Designing an antibody Fv against a HalX domain-containing protein

Our target is a HalX domain-containing protein from Halobacteria: MLFDEVTDLIDDHSRDELESQLTELRDEQEELAAGYDVESLDEFREQLAEENFSAAELRERRNVIATWEAINTELGLVKHALQLYDDVVELSSPRTDSHSTLA

We start from this Fv, with VH and VL each numbered sequentially: VH: QVQLQQPGTELVKPGASVKLSCKASGYTFTDYNMHWVKQRPGQGLEWIGHIDTPNGEINYNEKFKRMATLTVDKSSSTAYMQLSSLTSEDSAVYYCARNNGDIPGALDYWGQGTSVTVSS VL: EIQMTQTTSSLSASLGDRVTISCRASQDINDDLNWYQQKPDGTVKLLIYYADILASGVPSRFSGSGSGTDYSLTISNLEQEDIATYFCQQYRRTSWTFGGGTKLEIK

In silico complex, binder last:
Amino acid sequence: MLFDEVTDLIDDHSRDELESQLTELRDEQEELAAGYDVESLDEFREQLAEENFSAAELRERRNVIATWEAINTELGLVKHALQLYDDVVELSSPRTDSHSTLA
Amino acid sequence: QVQLQQPGTELVKPGASVKLSCKASGYTFTDYNMHWVKQRPGQGLEWIGHIDTPNGEINYNEKFKRMATLTVDKSSSTAYMQLSSLTSEDSAVYYCARNNGDIPGALDYWGQGTSVTVSS
Amino acid sequence: EIQMTQTTSSLSASLGDRVTISCRASQDINDDLNWYQQKPDGTVKLLIYYADILASGVPSRFSGSGSGTDYSLTISNLEQEDIATYFCQQYRRTSWTFGGGTKLEIK
Repeated sequence: MLFDEVTDLIDDHSRDELESQLTELRDEQEELAAGYDVESLDEFREQLAEENFSAAELRERRNVIATWEAINTELGLVKHALQLYDDVVELSSPRTDSHSTLA
Repeated sequence: QVQLQQPGTELVKPGASVKLSCKASGYTFTDYNMHWVKQRPGQGLEWIGHIDTPNGEINYNEKFKRMATLTVDKSSSTAYMQLSSLTSEDSAVYYCARNNGDIPGALDYWGQGTSVTVSS
Repeated sequence: EIQMTQTTSSLSASLGDRVTISCRASQDINDDLNWYQQKPDGTVKLLIYYADILASGVPSRFSGSGSGTDYSLTISNLEQEDIATYFCQQYRRTSWTFGGGTKLEIK
């Protein structure tokens, strides 16, 4: 399943497009961190456990956690796609062997 | 294929100026910013600055701001760096390098470097 | 400005060896780190960006690792063509800065 997602990214995007996505996801991650004056999702979770928040505030912060987790997951997938890009593209190249044995 | 062509050697007297060239080929010149890097023997690499090739806007390392001037000629796909008021500490190899347009700070292609020697 | 330190200035190793080159930043650079190879003739090539992603066409025997302030370049199964000086470079904050380089020789 994770490998299928990585190969789908490579099949659907050029290396340049994946590099742009990497930068965009990094920027989104930094915007969340700056917006809540934390350095990471782990720090954001620690604040949630240590401070008194209203029920409405807790719902909002759980939604932020879900968004942040989705960004972190996609960033990981894009990194893996870039790390495997050349290998997967080489394996996916059409055969040019003129001696194909078809039935 | 991407190439950045630089002259091999420049000899300059103390106090003079030199204008170094970097001719690009194999890609669309205005799609990528051009950076310049200094290397003295035994002192590693120093970033001098970069120039936006479409519009000529420049960011300098403060250390070099008073002695380096970056320009481009879009019609010849050539970047230039003028170094002024040269001293022996300016003897070095000077590289031009292209920024990967998608990853900030990644210099994906480099020229061969111009060796500048400042001596009387 | 962020200082980049490569404490090992030169290294000797044998063909087929695995070597690790270290790079330390004076503050957290959040994986905004590149590695470059400079051959003896002066030719420079980008090897790795974003701390651990290989640039296009770079052999898989090169790998990057690390986070925060501590980063490494590992070369497995050393080959003759790997004779070079290796530089790290941060791009977290301008002015961008390089490590002092680690010269690799094969005995």

Every structure and every effect on binding described here comes from computation, and none has been measured in an experiment.

We begin with VH N100T + VL Y49H + VL R92K, and predicted affinity is far lower. In the starting design, VH Asn100 and VL Tyr49 both hydrogen-bond to target Glu19, with the tyrosine also packing against it, while VL Arg92 forms a salt bridge with target Glu30. The variant cannot be placed reliably on the target. Disturbing both hydrogen bonds to Glu19 is a plausible cause, but we cannot separate the three replacements. The start remains our working design.

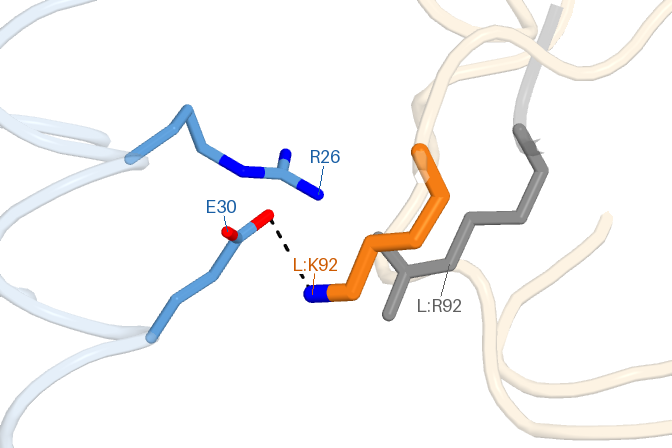
VL R92K beside target Arg26 and Glu30, with the old side chain in gray, the new in orange and target residues in blue. Dashes in these pictures mark polar contacts in a single prediction; the text goes by what most predictions agree on, which may be fewer bonds.

Next comes VL Y49K + VL I53Q, whose predicted effect is strongly negative. Besides the contact of VL Tyr49 with target Glu19, this round alters VL Ile53, which rests against target Lys79 and Leu82. You might expect lysine to suit a glutamate, yet no dependable binding arrangement emerges. Perhaps flexible polar side chains cannot supply the packing of a ring and a branched hydrocarbon. We keep neither.

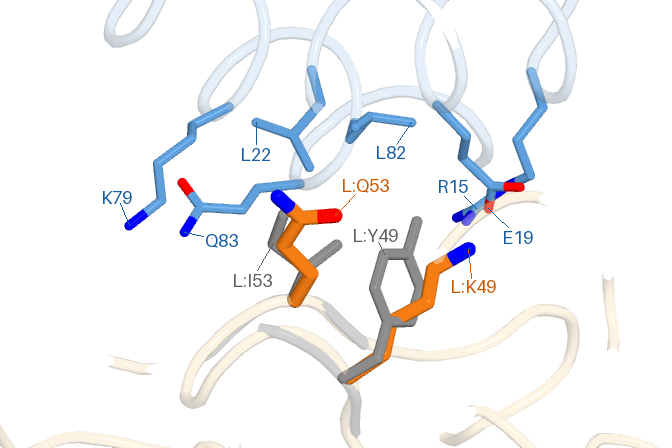
VL Y49K + VL I53Q, laid onto the earlier design's pose, with target Arg15, Glu19, Lys79 and Leu82.

With VL D52N + VL L54P + VL Y91W, predicted affinity is higher. VL Asp52 had a salt bridge with target Lys79; the asparagine instead hydrogen-bonds to target Gln83, through both side-chain and backbone contacts, and VL Asp31 takes over the lysine. Where VL Leu54 only grazed target Arg15, the proline makes a backbone hydrogen bond to it and packs against Gln83. VL position 91 has no stable contact before or after. The gain may therefore come from a better-seated CDR-L2, though no replacement is tested alone. All three enter the working design.

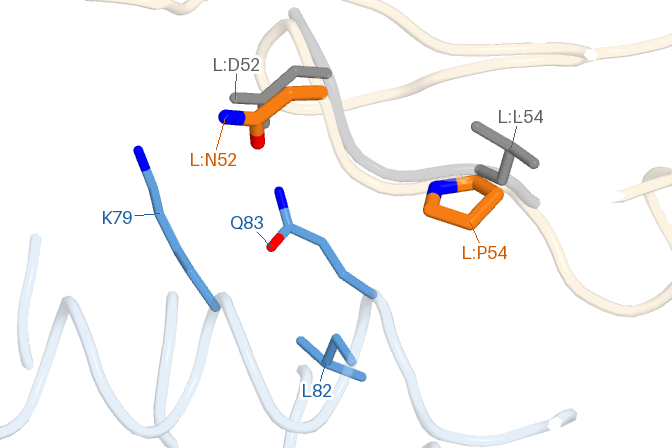
VL D52N + VL L54P with target Lys79, Leu82 and Gln83.

Now take VH N100T + VL Y50D. Predicted affinity is much lower, and the working design stands. VH Asn100 by now only brushes target Glu19, whereas VL Tyr50 lies against target Leu22 and Arg26. We have no trustworthy structure of the variant, but a short, charged aspartate seems a poor substitute for a ring covering a leucine, since burying a charge means stripping away its water.

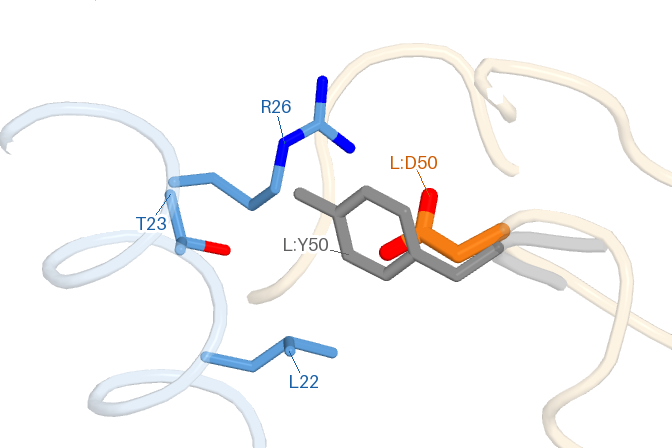
VL Y50D, laid onto the earlier design's pose, with target Leu22, Thr23 and Arg26.

For VH G101Y + VH P104V + VL N30D, the predicted effect is negative. VH Tyr101 scarcely reaches target Thr23, and VH Val104 packs there as the proline did. VL Asn30 had hydrogen bonds to target Arg26 and Glu30, and the aspartate holds neither, possibly because Glu30 repels it. VL Gly57 also loses its backbone hydrogen bond to target Asp86. A new salt bridge from VL Arg93 to target Glu39 and less charge crowding at VH Asp102 apparently do not compensate, so we set the variant aside.

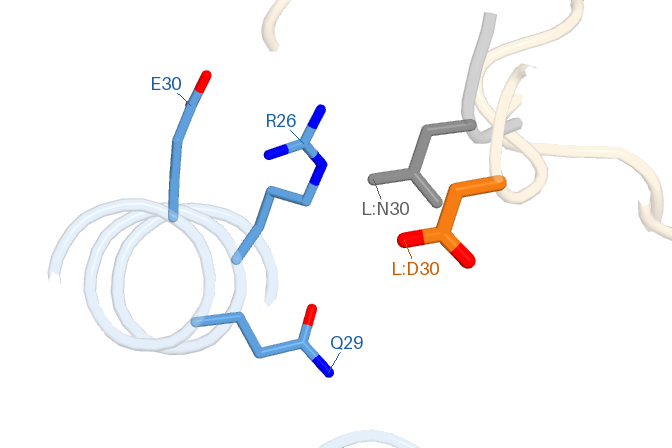
VL N30D with target Arg26, Gln29 and Glu30.

The round with VL D31R + VL P54R gives far lower predicted affinity and is dropped. VL Asp31 was the partner of target Lys79, and VL Pro54 engaged target Arg15 and Gln83. The new contacts cannot be read with confidence. Reversing the charge next to Lys79 could turn attraction into repulsion, and removing the proline may loosen its loop as well.

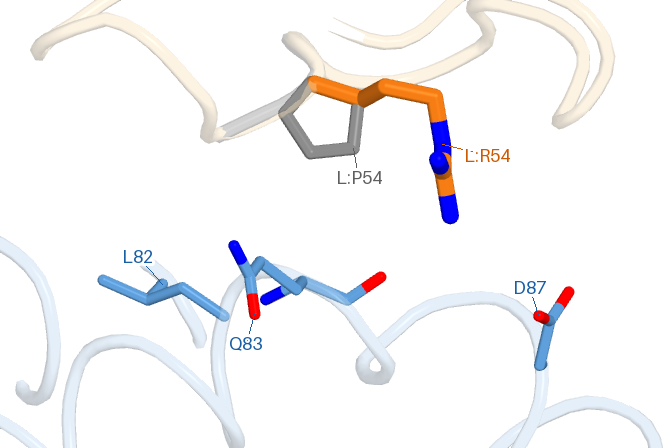
VL P54R, laid onto the earlier design's pose, with target Leu82, Gln83 and Asp87.

Moving to VH I103T + VL R92V, we find a negative predicted effect. VH Ile103 packed against target Glu19, while the smaller threonine only skims Glu19 and Thr23. Valine at VL 92 removes a positive charge near target Arg26, but also gives up the salt bridge to target Glu30. Either loss could matter, and a new backbone hydrogen bond between VL Tyr50 and target Lys79 does not seem to cover them. We keep the isoleucine and the arginine.

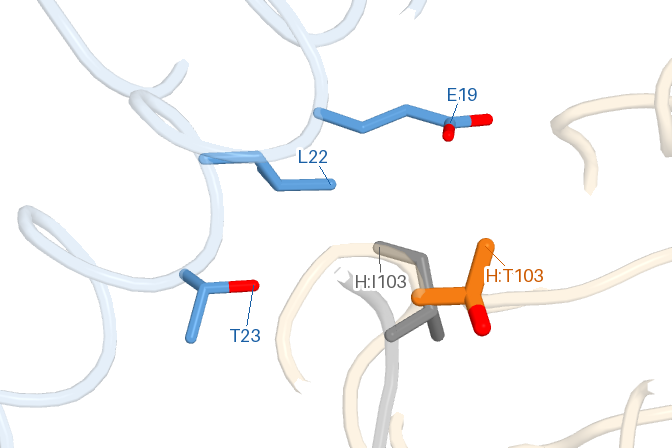
VH I103T with target Glu19, Leu22 and Thr23.

What about VL N30W + VL Y49K? Predicted affinity is far lower. The residues we remove were hydrogen-bonded to the target, VL Asn30 to Arg26 and Glu30 and VL Tyr49 to Glu19, and the variant finds no convincing way to dock. The bulky tryptophan may contribute, but every round that has replaced Tyr49 has gone this way, which suggests that this framework residue matters. The working design stays as it is.

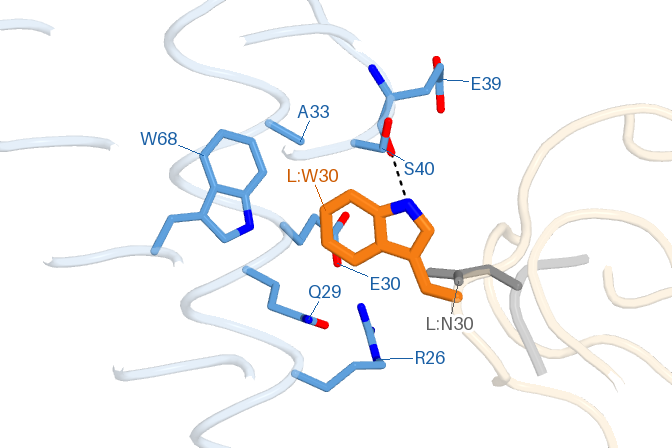
VL N30W with target residues including Arg26, Glu30, Glu39 and Trp68.

Then we have VL D28N + VL S56R, and the predicted effect is positive. VL Asp28 had no lasting contact, and the asparagine just reaches target Glu39. VL Ser56 packed against target Arg15, while the arginine lightly touches Arg15 and Asp86. Such faint contacts do not explain the gain, although a more positive binder may suit this acidic target. Both replacements are carried forward.

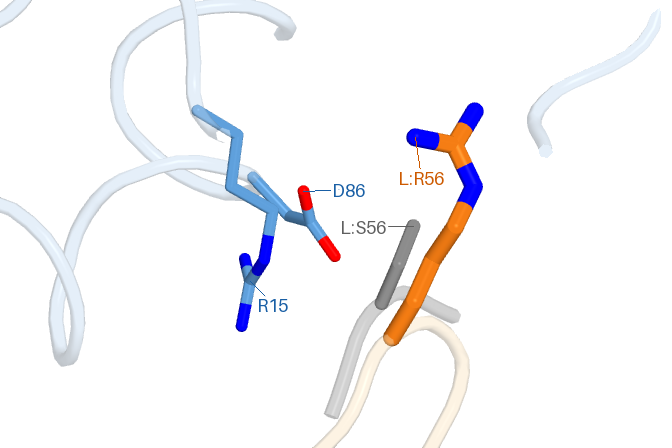
VL S56R with target Arg15 and Asp86.

VH N100S + VH P104V leaves predicted affinity essentially unchanged. The serine loses the marginal contact of VH Asn100 with target Glu19, and the valine loses the packing of VH Pro104 against target Thr23. Neither contact appears to contribute much in this setting. With nothing gained, we stay with the working design.

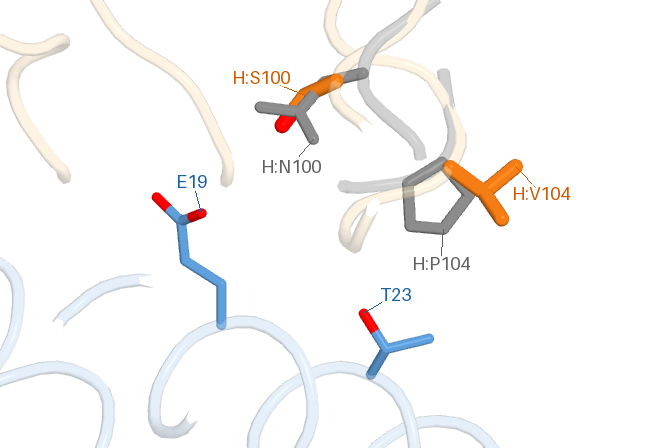
VH N100S + VH P104V with target Glu19 and Thr23.

After VL P54R + VL R56K, predicted affinity is lower. VL Arg54 keeps the backbone hydrogen bond to target Arg15 but lacks the proline's packing against target Gln83, and VL Lys56 brushes Arg15 without reaching target Asp86. Other contacts shift in both directions, including the loss of a backbone hydrogen bond between VL Asn52 and Gln83. One reading is that proline helps hold this loop against the target. Neither replacement is kept.

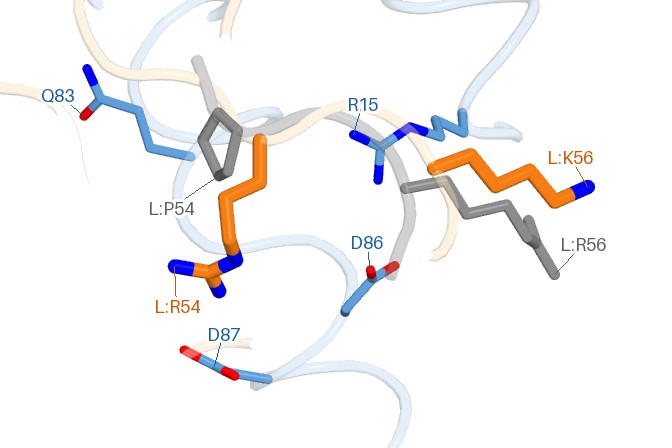
VL P54R + VL R56K with target Arg15, Gln83, Asp86 and Asp87.

The predicted effect of VL Y50L + VL R92K is about neutral, and the working design is unchanged. Leucine packs against target Leu22 and Arg26 as VL Tyr50 did, suggesting that hydrophobic bulk counts for more here than the ring or its hydroxyl. VL Lys92 only grazes target Glu30, losing the arginine's salt bridge but also its closeness to the like-charged Arg26. Those changes may offset each other.

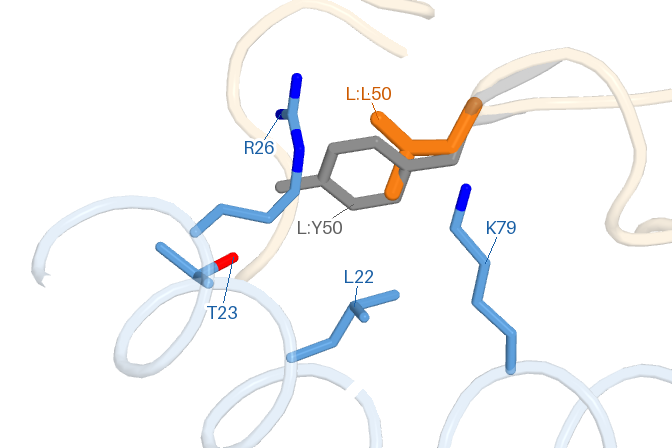
VL Y50L with target Leu22, Thr23, Arg26 and Lys79.

Now consider VH D102R + VH P104L, for which predicted affinity is higher. VH Asp102 sat near two target acids, Asp16 and Glu19. Arginine removes that pairing of like charges, packs against target Ser20 and retains the backbone hydrogen bond to target Thr23. VH Leu104 reaches target Leu22 as well as Thr23, where proline met only the threonine, and VH Gly101 gains a backbone hydrogen bond to Thr23. Less repulsion and more hydrophobic contact probably both help, though we cannot divide the credit. The pair joins the working design.

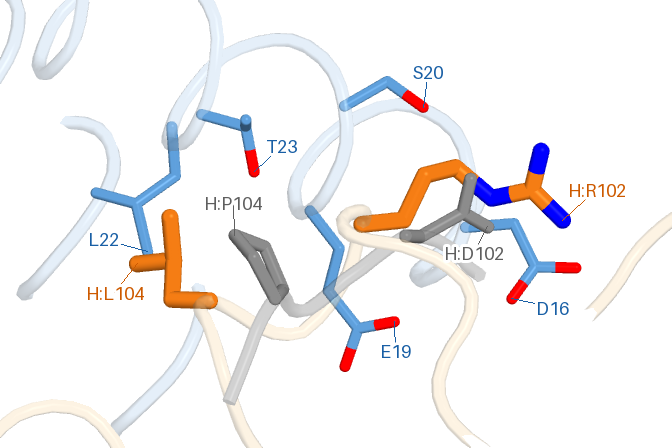
VH D102R + VH P104L with target Asp16, Glu19, Ser20, Leu22 and Thr23.

With VH L104V + VL A51S, the predicted effect is negative. Valine, a carbon shorter than leucine, loses the packing against target Leu22 and Thr23, while serine at VL 51 touches target Lys79 as lightly as alanine did. The lost packing is the likelier cause, and a new salt bridge from VH Arg102 to target Glu19 does not rescue the variant. We keep neither replacement.

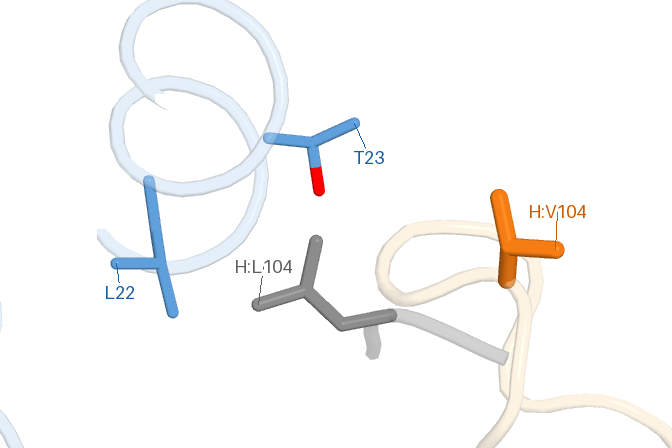
VH L104V with target Leu22 and Thr23.

We turn to VL Y49D + VL Y50E + VL R92E, and predicted affinity is much lower. The two tyrosines covered target Glu19, Leu22 and Lys79, and VL Arg92 formed salt bridges with target Glu30 and Glu39. No reliable complex is predicted for the variant, so we can only infer that losing the rings and placing acids opposite acids undoes the fit. The variant is discarded.

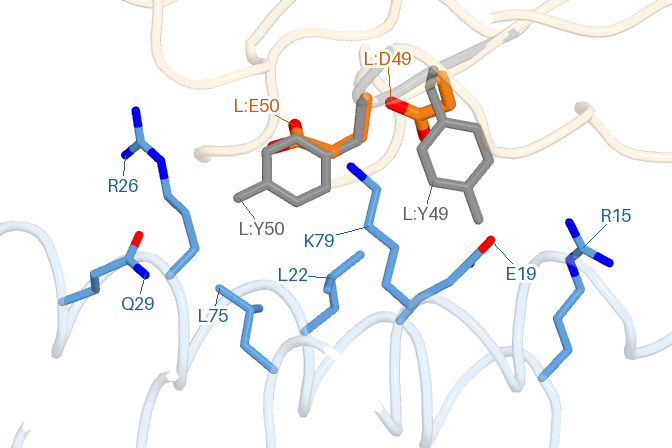
VL Y49D + VL Y50E, laid onto the earlier design's pose, with target residues including Glu19, Leu22, Arg26 and Lys79.

The best design overall therefore carries VH D102R + VH P104L + VL D28N + VL D52N + VL L54P + VL S56R + VL Y91W. Its predicted affinity is far higher than that of the start, and its interface is modelled with moderate confidence. Here is its sequence: VH: QVQLQQPGTELVKPGASVKLSCKASGYTFTDYNMHWVKQRPGQGLEWIGHIDTPNGEINYNEKFKRMATLTVDKSSSTAYMQLSSLTSEDSAVYYCARNNGRILGALDYWGQGTSVTVSS VL: EIQMTQTTSSLSASLGDRVTISCRASQNINDDLNWYQQKPDGTVKLLIYYANIPARGVPSRFSGSGSGTDYSLTISNLEQEDIATYFCQQWRRTSWTFGGGTKLEIK

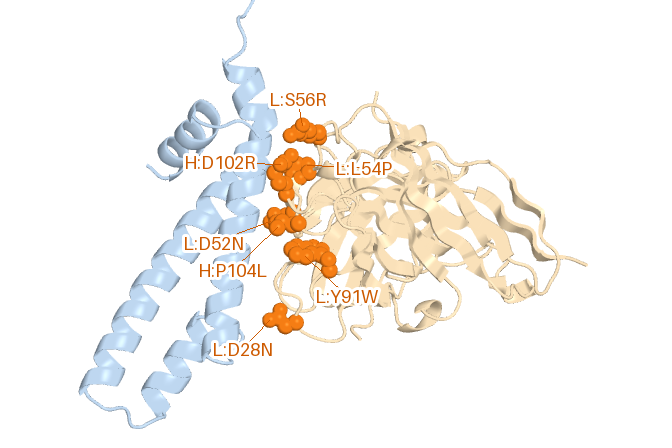
The whole final complex, with the target in pale blue, the binder in pale orange and the side chains that differ from the start as orange spheres.

So what does this target want? Bearing in mind that replacements always came in groups, the predictions favor an interface built around CDR-L2 and CDR-H3. On the light chain, they favor tyrosine at VL 49, to pack against and hydrogen-bond with target Glu19, and a sizeable hydrophobic side chain at VL 50, tyrosine or leucine, over target Leu22. VL Asn52, Ile53 and Pro54 then fit the target patch of Arg15, Lys79, Leu82 and Gln83. On the heavy chain, they favor isoleucine at VH 103 against Glu19, arginine over aspartate at VH 102, and leucine at VH 104, long enough to reach Leu22 and Thr23.

Around that core, the predictions favor charges matched locally. VL Asp31 and Asp32 pair with target Lys79 and Arg26, respectively. VL Arg92 pairs with target Glu30 and Glu39, though lysine seems tolerated there, and in the final model VL Arg56 pairs with target Asp16. What the predictions advise against is replacing VL Tyr49, shortening VH 103 or 104, putting a positive charge at VL 31, and introducing acids at VL 30, 49, 50 or 92, where they would face the target's glutamates or its hydrophobic surface.